# Fitting a nanobody to a bacteriocin immunity protein

A surface that mixes opposite charges with nonpolar side chains poses a chemical problem: a binder must cover the oily patches without leaving polar groups buried and unpaired. The bacteriocin immunity protein of Streptococcus hyointestinalis presents such a site, with arginines, an aspartate and leucines on helices beside an aromatic loop.

Target sequence: MKEKETALLMLDNLLADQTIQDNPTLYQLFELGRKRVQNVQKEPELNMVLASISSDLSRYLMLHKYKAPQSAISFGYWVSKYPHKWQGFFPTLQMLAMSLLGMFK

Starting nanobody (VHH): QVQLVESGGGLVQAGGSLRLSCAASRSISNIDYMGWYRQAPGKQRELVADINLVGIADYADSVKGRFTIARDNAKNTAYLQMNSLKPEDTAVYYCNAVLYSGPPRELWGQGTQVTVSS

Co-folded model of the target and the binder:
Amino acid sequence: MKEKETALLMLDNLLADQTIQDNPTLYQLFELGRKRVQNVQKEPELNMVLASISSDLSRYLMLHKYKAPQSAISFGYWVSKYPHKWQGFFPTLQMLAMSLLGMFK
Amino acid sequence: QVQLVESGGGLVQAGGSLRLSCAASRSISNIDYMGWYRQAPGKQRELVADINLVGIADYADSVKGRFTIARDNAKNTAYLQMNSLKPEDTAVYYCNAVLYSGPPRELWGQGTQVTVSS
Repeated sequence: MKEKETALLMLDNLLADQTIQDNPTLYQLFELGRKRVQNVQKEPELNMVLASISSDLSRYLMLHKYKAPQSAISFGYWVSKYPHKWQGFFPTLQMLAMSLLGMFK
Repeated sequence: QVQLVESGGGLVQAGGSLRLSCAASRSISNIDYMGWYRQAPGKQRELVADINLVGIADYADSVKGRFTIARDNAKNTAYLQMNSLKPEDTAVYYCNAVLYSGPPRELWGQGTQVTVSS
């Protein structure tokens, strides 16, 4: 699975990033996410795990005034493009993305 | 069906403390997050604290250091200890639970009123 290896590489880079290492909450979020990705065996399972990491990051953003290290934001953008079949489950990420993209007038 | 039931709200003077509880009406396994939202009159609902399956908690800046969230996974119950309460903490507090395994879903309580008088 090419996308599984890409996700693991991106998560490894996040966990090595100093701004993530200095943020225990985000470090643990991505470490748990990496463990879940590593255990994936099939592509539908990967999509569900990536969606859960996106949802966790969205909850972090809501608690922290939509502020996070740049590397976490960049990862959030990348993971948000994966399709989600559980629409009622992830409206928070889409709303937060619209908030961050300048829905404040 | 499974419902979340909050308790522990009420009227308290500024500087006081309250402890909210939120329990699932039936046993359910693998709740990935439990958390508390609040909504004051005329304001948008806001997430104030959550705690994941392994016990890692996070807080909004407005409550950090004053509120403590905990969960008892065996009872599917979350607690919010609210210390040093301020009039601006006055709101309806809603419990929330998120499940990723099985059918992914989100559960909500009916809310409990917290009123902090000066």

All structures and binding effects described here are computed, not measured. Numbering is sequential along each chain and follows no antibody scheme. Target residues are always labelled as such; all others are the binder's. Each mutant is compared with the baseline, the best design so far.

1. D50G+L99V+Y100F is predicted to bind far worse. In the baseline, D50 forms a salt bridge with target R59, Y100 hydrogen-bonds to target S55 and D56, and L99 has no steady partner. The mutant has no reliable pose. Losing the carboxylate or the hydroxyl could be responsible, but the edits cannot be separated.

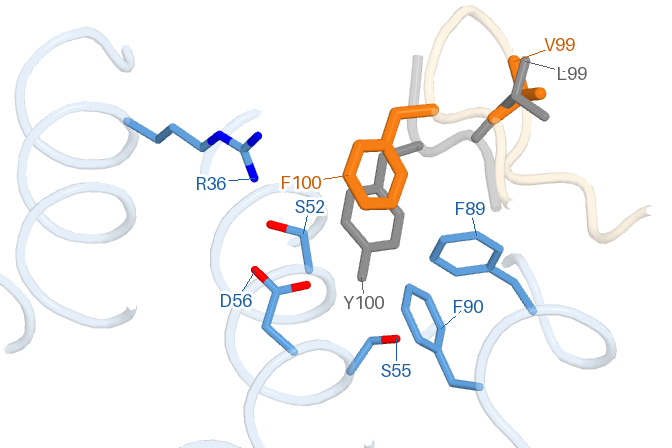
Y100F and L99V overlaid on the baseline pose near target S52, S55, D56 and F89, with old side chains gray, new ones orange and target residues blue. The close-ups each come from a single predicted structure, whose polar contacts are dashed; the discussion ignores those that don't recur across predictions.

2. With P104E, predicted affinity is much lower. The CDR3 proline rests against target W86, whereas the glutamate mutant cannot be placed with confidence. In this setting, a flexible, charged side chain may be a poor substitute for a rigid ring against tryptophan.

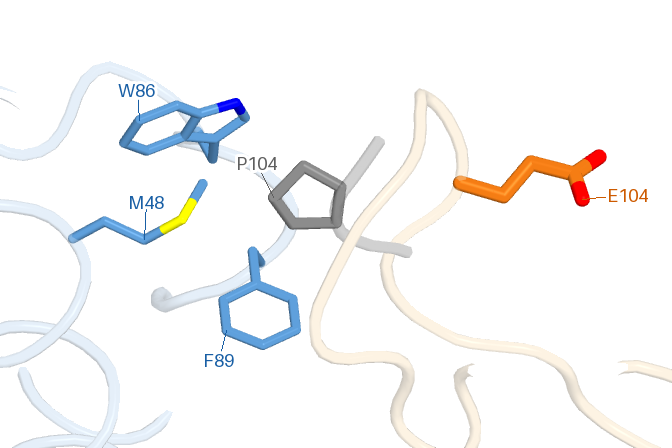
P104E overlaid on the baseline pose, with target M48, W86 and F89.

3. N96K is predicted to be severely damaging. N96 in CDR3 only grazes target R59, yet the edit leaves no dependable pose. A longer, positive side chain near that arginine plausibly brings repulsion or crowding.

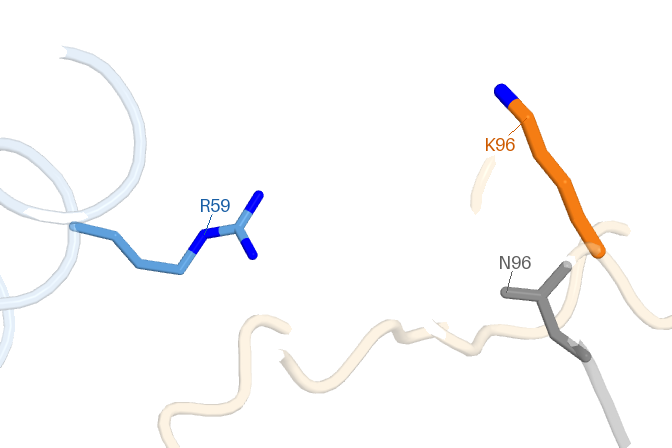
N96K beside target R59.

4. D58M+N96W+L99W is computed to be strongly unfavorable. D58 lies against target T25, L63 and H64 and hydrogen-bonds to the histidine. The mutant gives up this carboxylate and adds bulky rings at two positions that had little or no contact. Its pose is uncertain, and no single edit can be blamed.

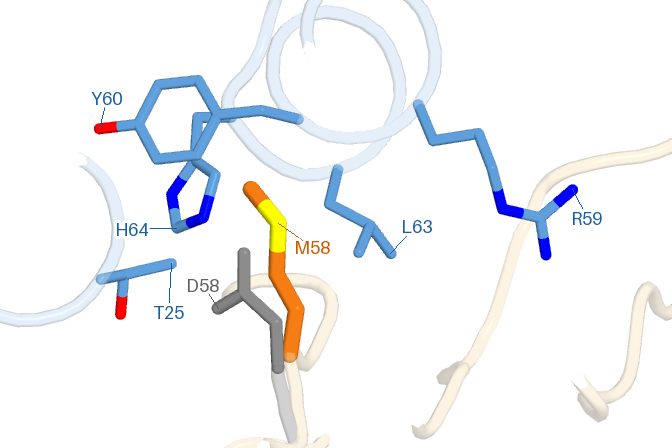
D58M overlaid on the baseline pose, with target T25, L63 and H64.

5. V54D is predicted to bind better and becomes the baseline. The CDR2 valine had no steady contact, whereas aspartate touches target L32 and forms a salt bridge with target R36, apparently outweighing the like charge of nearby target D56. The pose shifts: D32 loses its own bridge to target R36, while Y33 gains hydrogen bonds to the backbone of target S55 and D56.

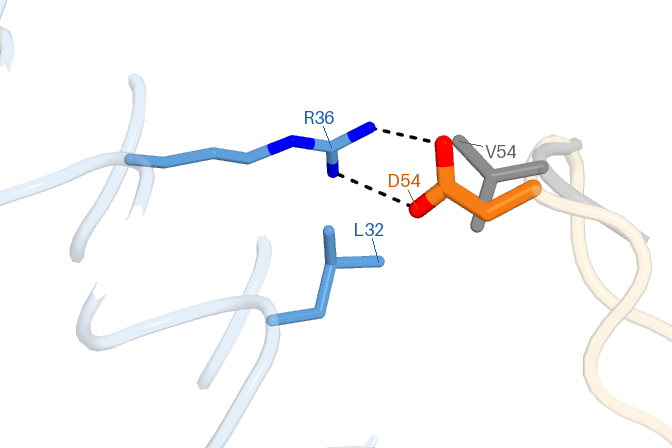
V54D with target L32 and R36, the earlier binder overlaid on the mutant's pose.

6. Predicted affinity is lower with A57N. Alanine and asparagine both just brush target T25, and D50 gains packing against target R59. These contacts do not explain the decline.

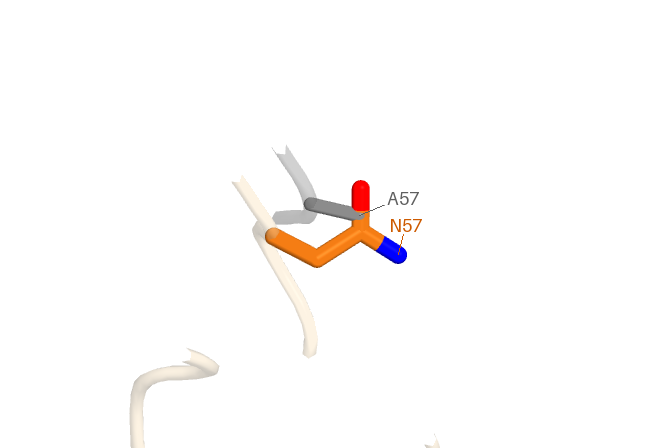
A57N, with no target residue close enough to draw.

7. Y33F is predicted to bind far worse. Y33 in CDR1 lies against target S55, D56 and R59 and hydrogen-bonds to the first two. Phenylalanine keeps the ring but yields no reliable pose, suggesting that this baseline depends on the hydroxyl's bonds.

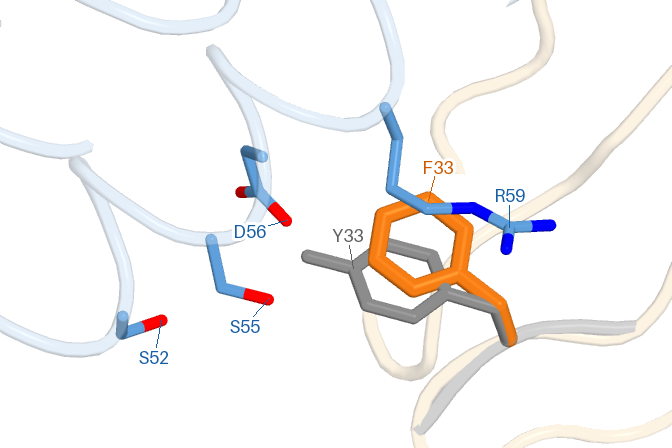
Y33F overlaid on the baseline pose, with target S52, S55, D56 and R59.

8. Y100F alone is computed to be strongly unfavorable. Removing the hydroxyl leaves the binder without a well-defined placement. In this baseline Y100 simply rests against target S55, with no hydrogen bond to the target, so its contacts do not account for so large an effect.

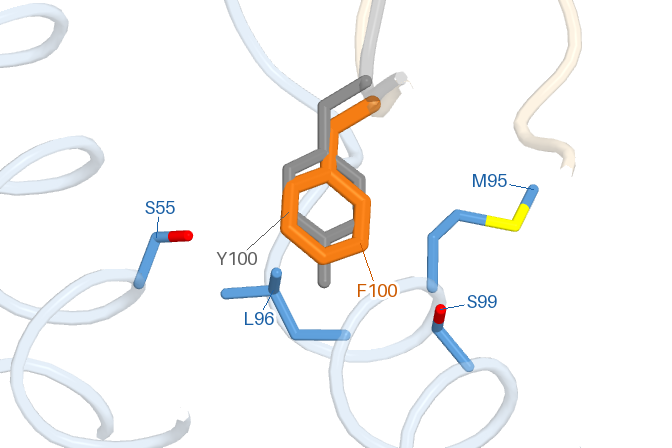
Y100F overlaid on the baseline pose, with target S55, M95, L96 and S99.

9. For Y33E, predicted affinity is much lower. Glutamate lacks both the ring that lies against the target helix and the ability to donate a hydrogen bond, and no convincing pose emerges. Repulsion from target D56 may add to the cost.

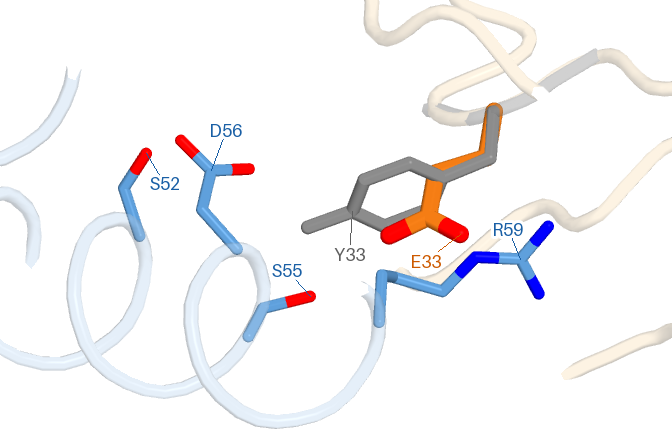
Y33E overlaid on the baseline pose, with target S52, S55, D56 and R59.

10. Y33D is predicted to be severely damaging. The shorter acid also gives no trustworthy pose. Although target R59 is near, neither acid replaces tyrosine, which suggests that the position needs a ring able to hydrogen-bond.

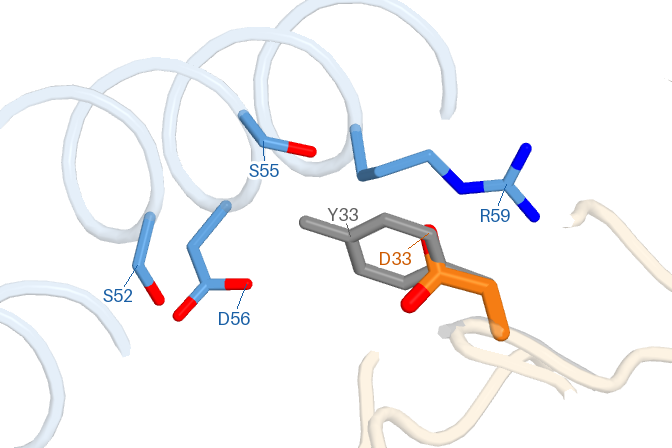
Y33D overlaid on the baseline pose, with target S52, S55, D56 and R59.

11. D50W+N52Y+Y59L is predicted to bind worse. In the baseline, D50 pairs with target R59, N52 hydrogen-bonds to target D56, and Y59 skims target L63 and H64. The mutant's placement is uncertain. Large rings may disrupt the two compact polar pairings, though no edit is isolated.

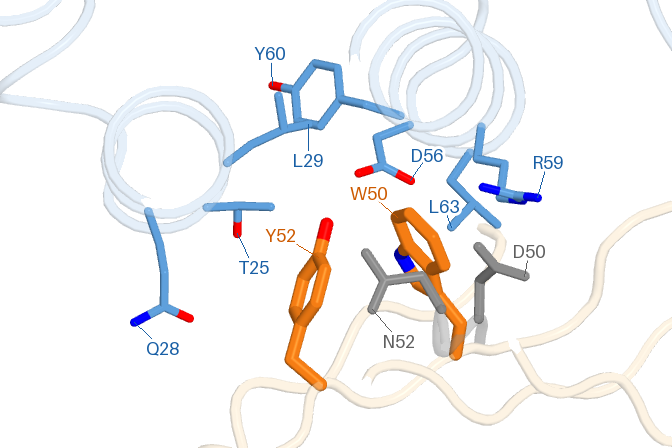
D50W and N52Y among target residues including D56, R59, Y60 and L63.

12. D54E is predicted to be tolerated, with little change, and the baseline keeps aspartate. Glutamate still touches target L32 but loses the salt bridge to target R36, and Y33 loses its bond to the backbone of target S55. The close approach to the like charge of target D56 also disappears, perhaps offsetting these losses.

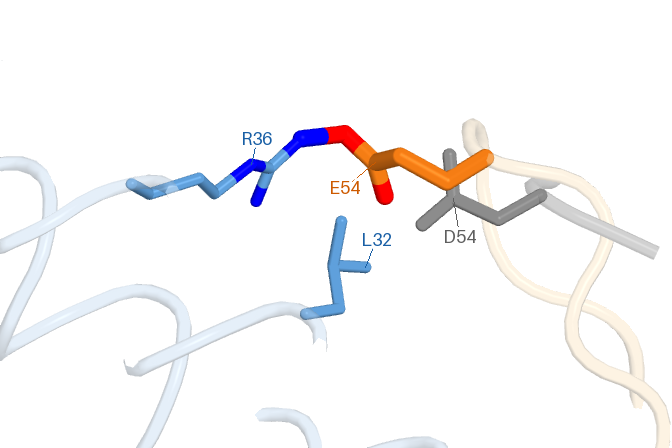
D54E with target L32 and R36.

13. With V98G, predicted affinity is much higher, and the edit is carried forward. Valine only grazes target R59, and glycine has no steady contact, so direct interactions do not explain the gain. Removing the side chain may let CDR3 settle differently. The pose does shift: D32 hydrogen-bonds to target S52, despite nearing the like charge of target D56, and framework Y37 meets target M62. Y33 gives up its bonds to the target backbone.

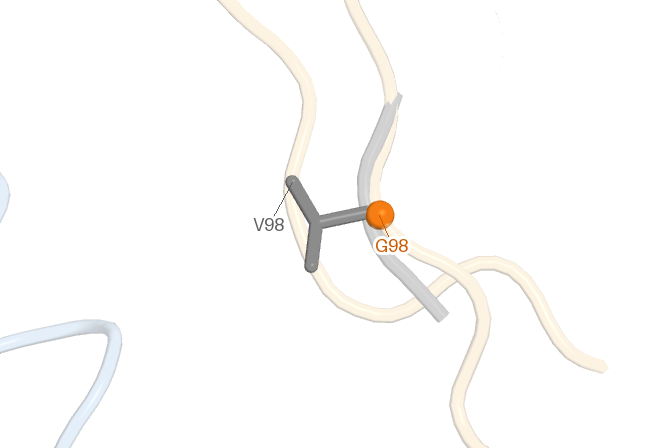
V98G, with the earlier binder overlaid on the mutant's pose and no target residue close enough to draw.

14. Y33H+L53I+P104E is computed to be favorable, and all three edits enter the baseline. Y33 packed against target R59; H33 keeps that contact, adds a hydrogen bond to it and reaches target W86. I53 touches target R36 as leucine did, and E104 has no steady partner. As the pose shifts, R105 bonds to the backbone of target K85. No edit can take sole credit. P104E, predicted to be damaging in mutant 2, may be acceptable here because the proline had already left target W86 and only skimmed target F89.

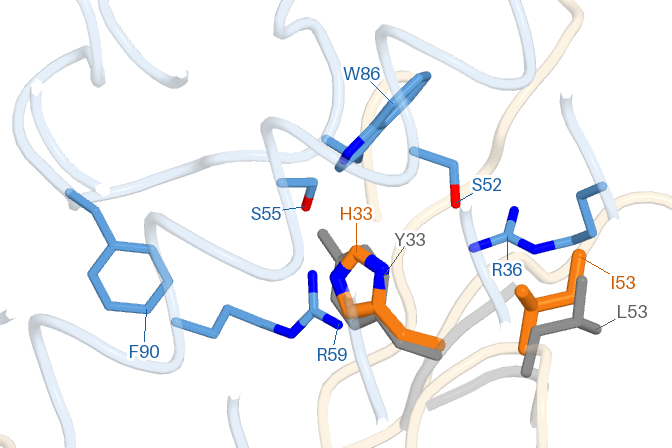
Y33H and L53I among target residues including R36, R59 and W86.

15. E106R leaves predicted affinity about the same and is not kept. Glutamate lightly touches target Q87, G88 and F89, while arginine finds no steady partner, and R105 loses its bond to target K85. Tolerance of a charge reversal suggests a peripheral position.

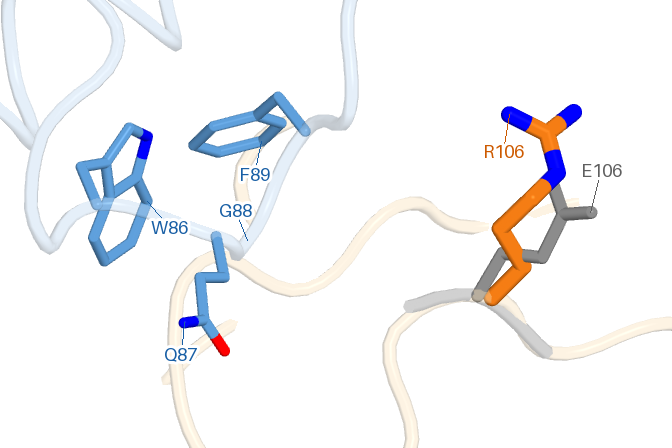
E106R with target W86, Q87, G88 and F89.

16. D54V is predicted to bind worse. Valine keeps the contact with target L32 but loses both packing and the salt bridge with target R36, and H33, D58 and R105 each lose a contact. Since glutamate was tolerated earlier, negative charge here may matter more than one exact bridge geometry.

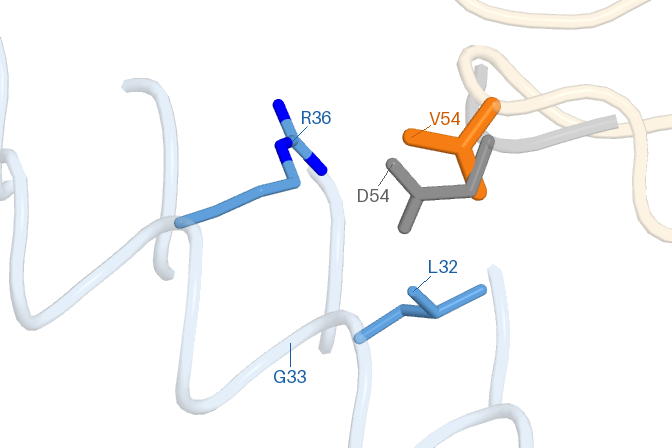
D54V with target L32, G33 and R36.

17. I56F is computed to be roughly neutral, so isoleucine stays. I56 lies against target Q28, L29 and L32, and phenylalanine extends that contact to target T25. The patch seems to accept either nonpolar side chain without rewarding the extra size.

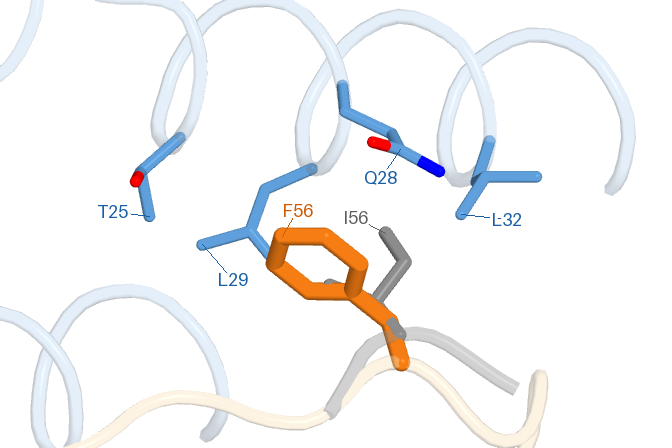
I56F with target T25, Q28, L29 and L32.

The best design overall is mutant 14, which carries Y33H+L53I+V54D+V98G+P104E relative to the start. It is predicted to bind far better than the starting nanobody, and its interface is modelled with confidence.

Final sequence: QVQLVESGGGLVQAGGSLRLSCAASRSISNIDHMGWYRQAPGKQRELVADINIDGIADYADSVKGRFTIARDNAKNTAYLQMNSLKPEDTAVYYCNAGLYSGPERELWGQGTQVTVSS

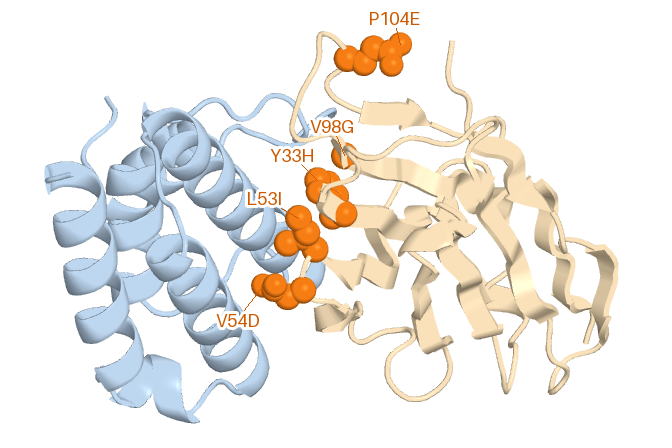
The final complex, with the target pale blue, the binder pale orange and side chains that differ from the start as orange spheres.

The predictions favor a binder that meets the target's arginines with acids: D50 for target R59 and D54 for target R36. Around them, N52 and D58 hydrogen-bond to target D56 and H64, respectively, although positions 50, 52 and 58 were edited only in combinations. Position 33 appears to suit a ring that can hydrogen-bond, position 56 a nonpolar side chain, and position 98 glycine. Tyrosine is favored over phenylalanine at position 100, which finally rests against target M48. In the final model, framework L47 covers target M62 and L63, while Y37, R45, R105 and W108 engage the target's aromatic loop.

The predictions argue against acids or phenylalanine at position 33, valine at 54, asparagine at 57 and lysine at 96. They also favor judging each edit in its current pose: proline at 104 seems worth keeping while it rests on target W86, but may be dispensable once that contact is gone.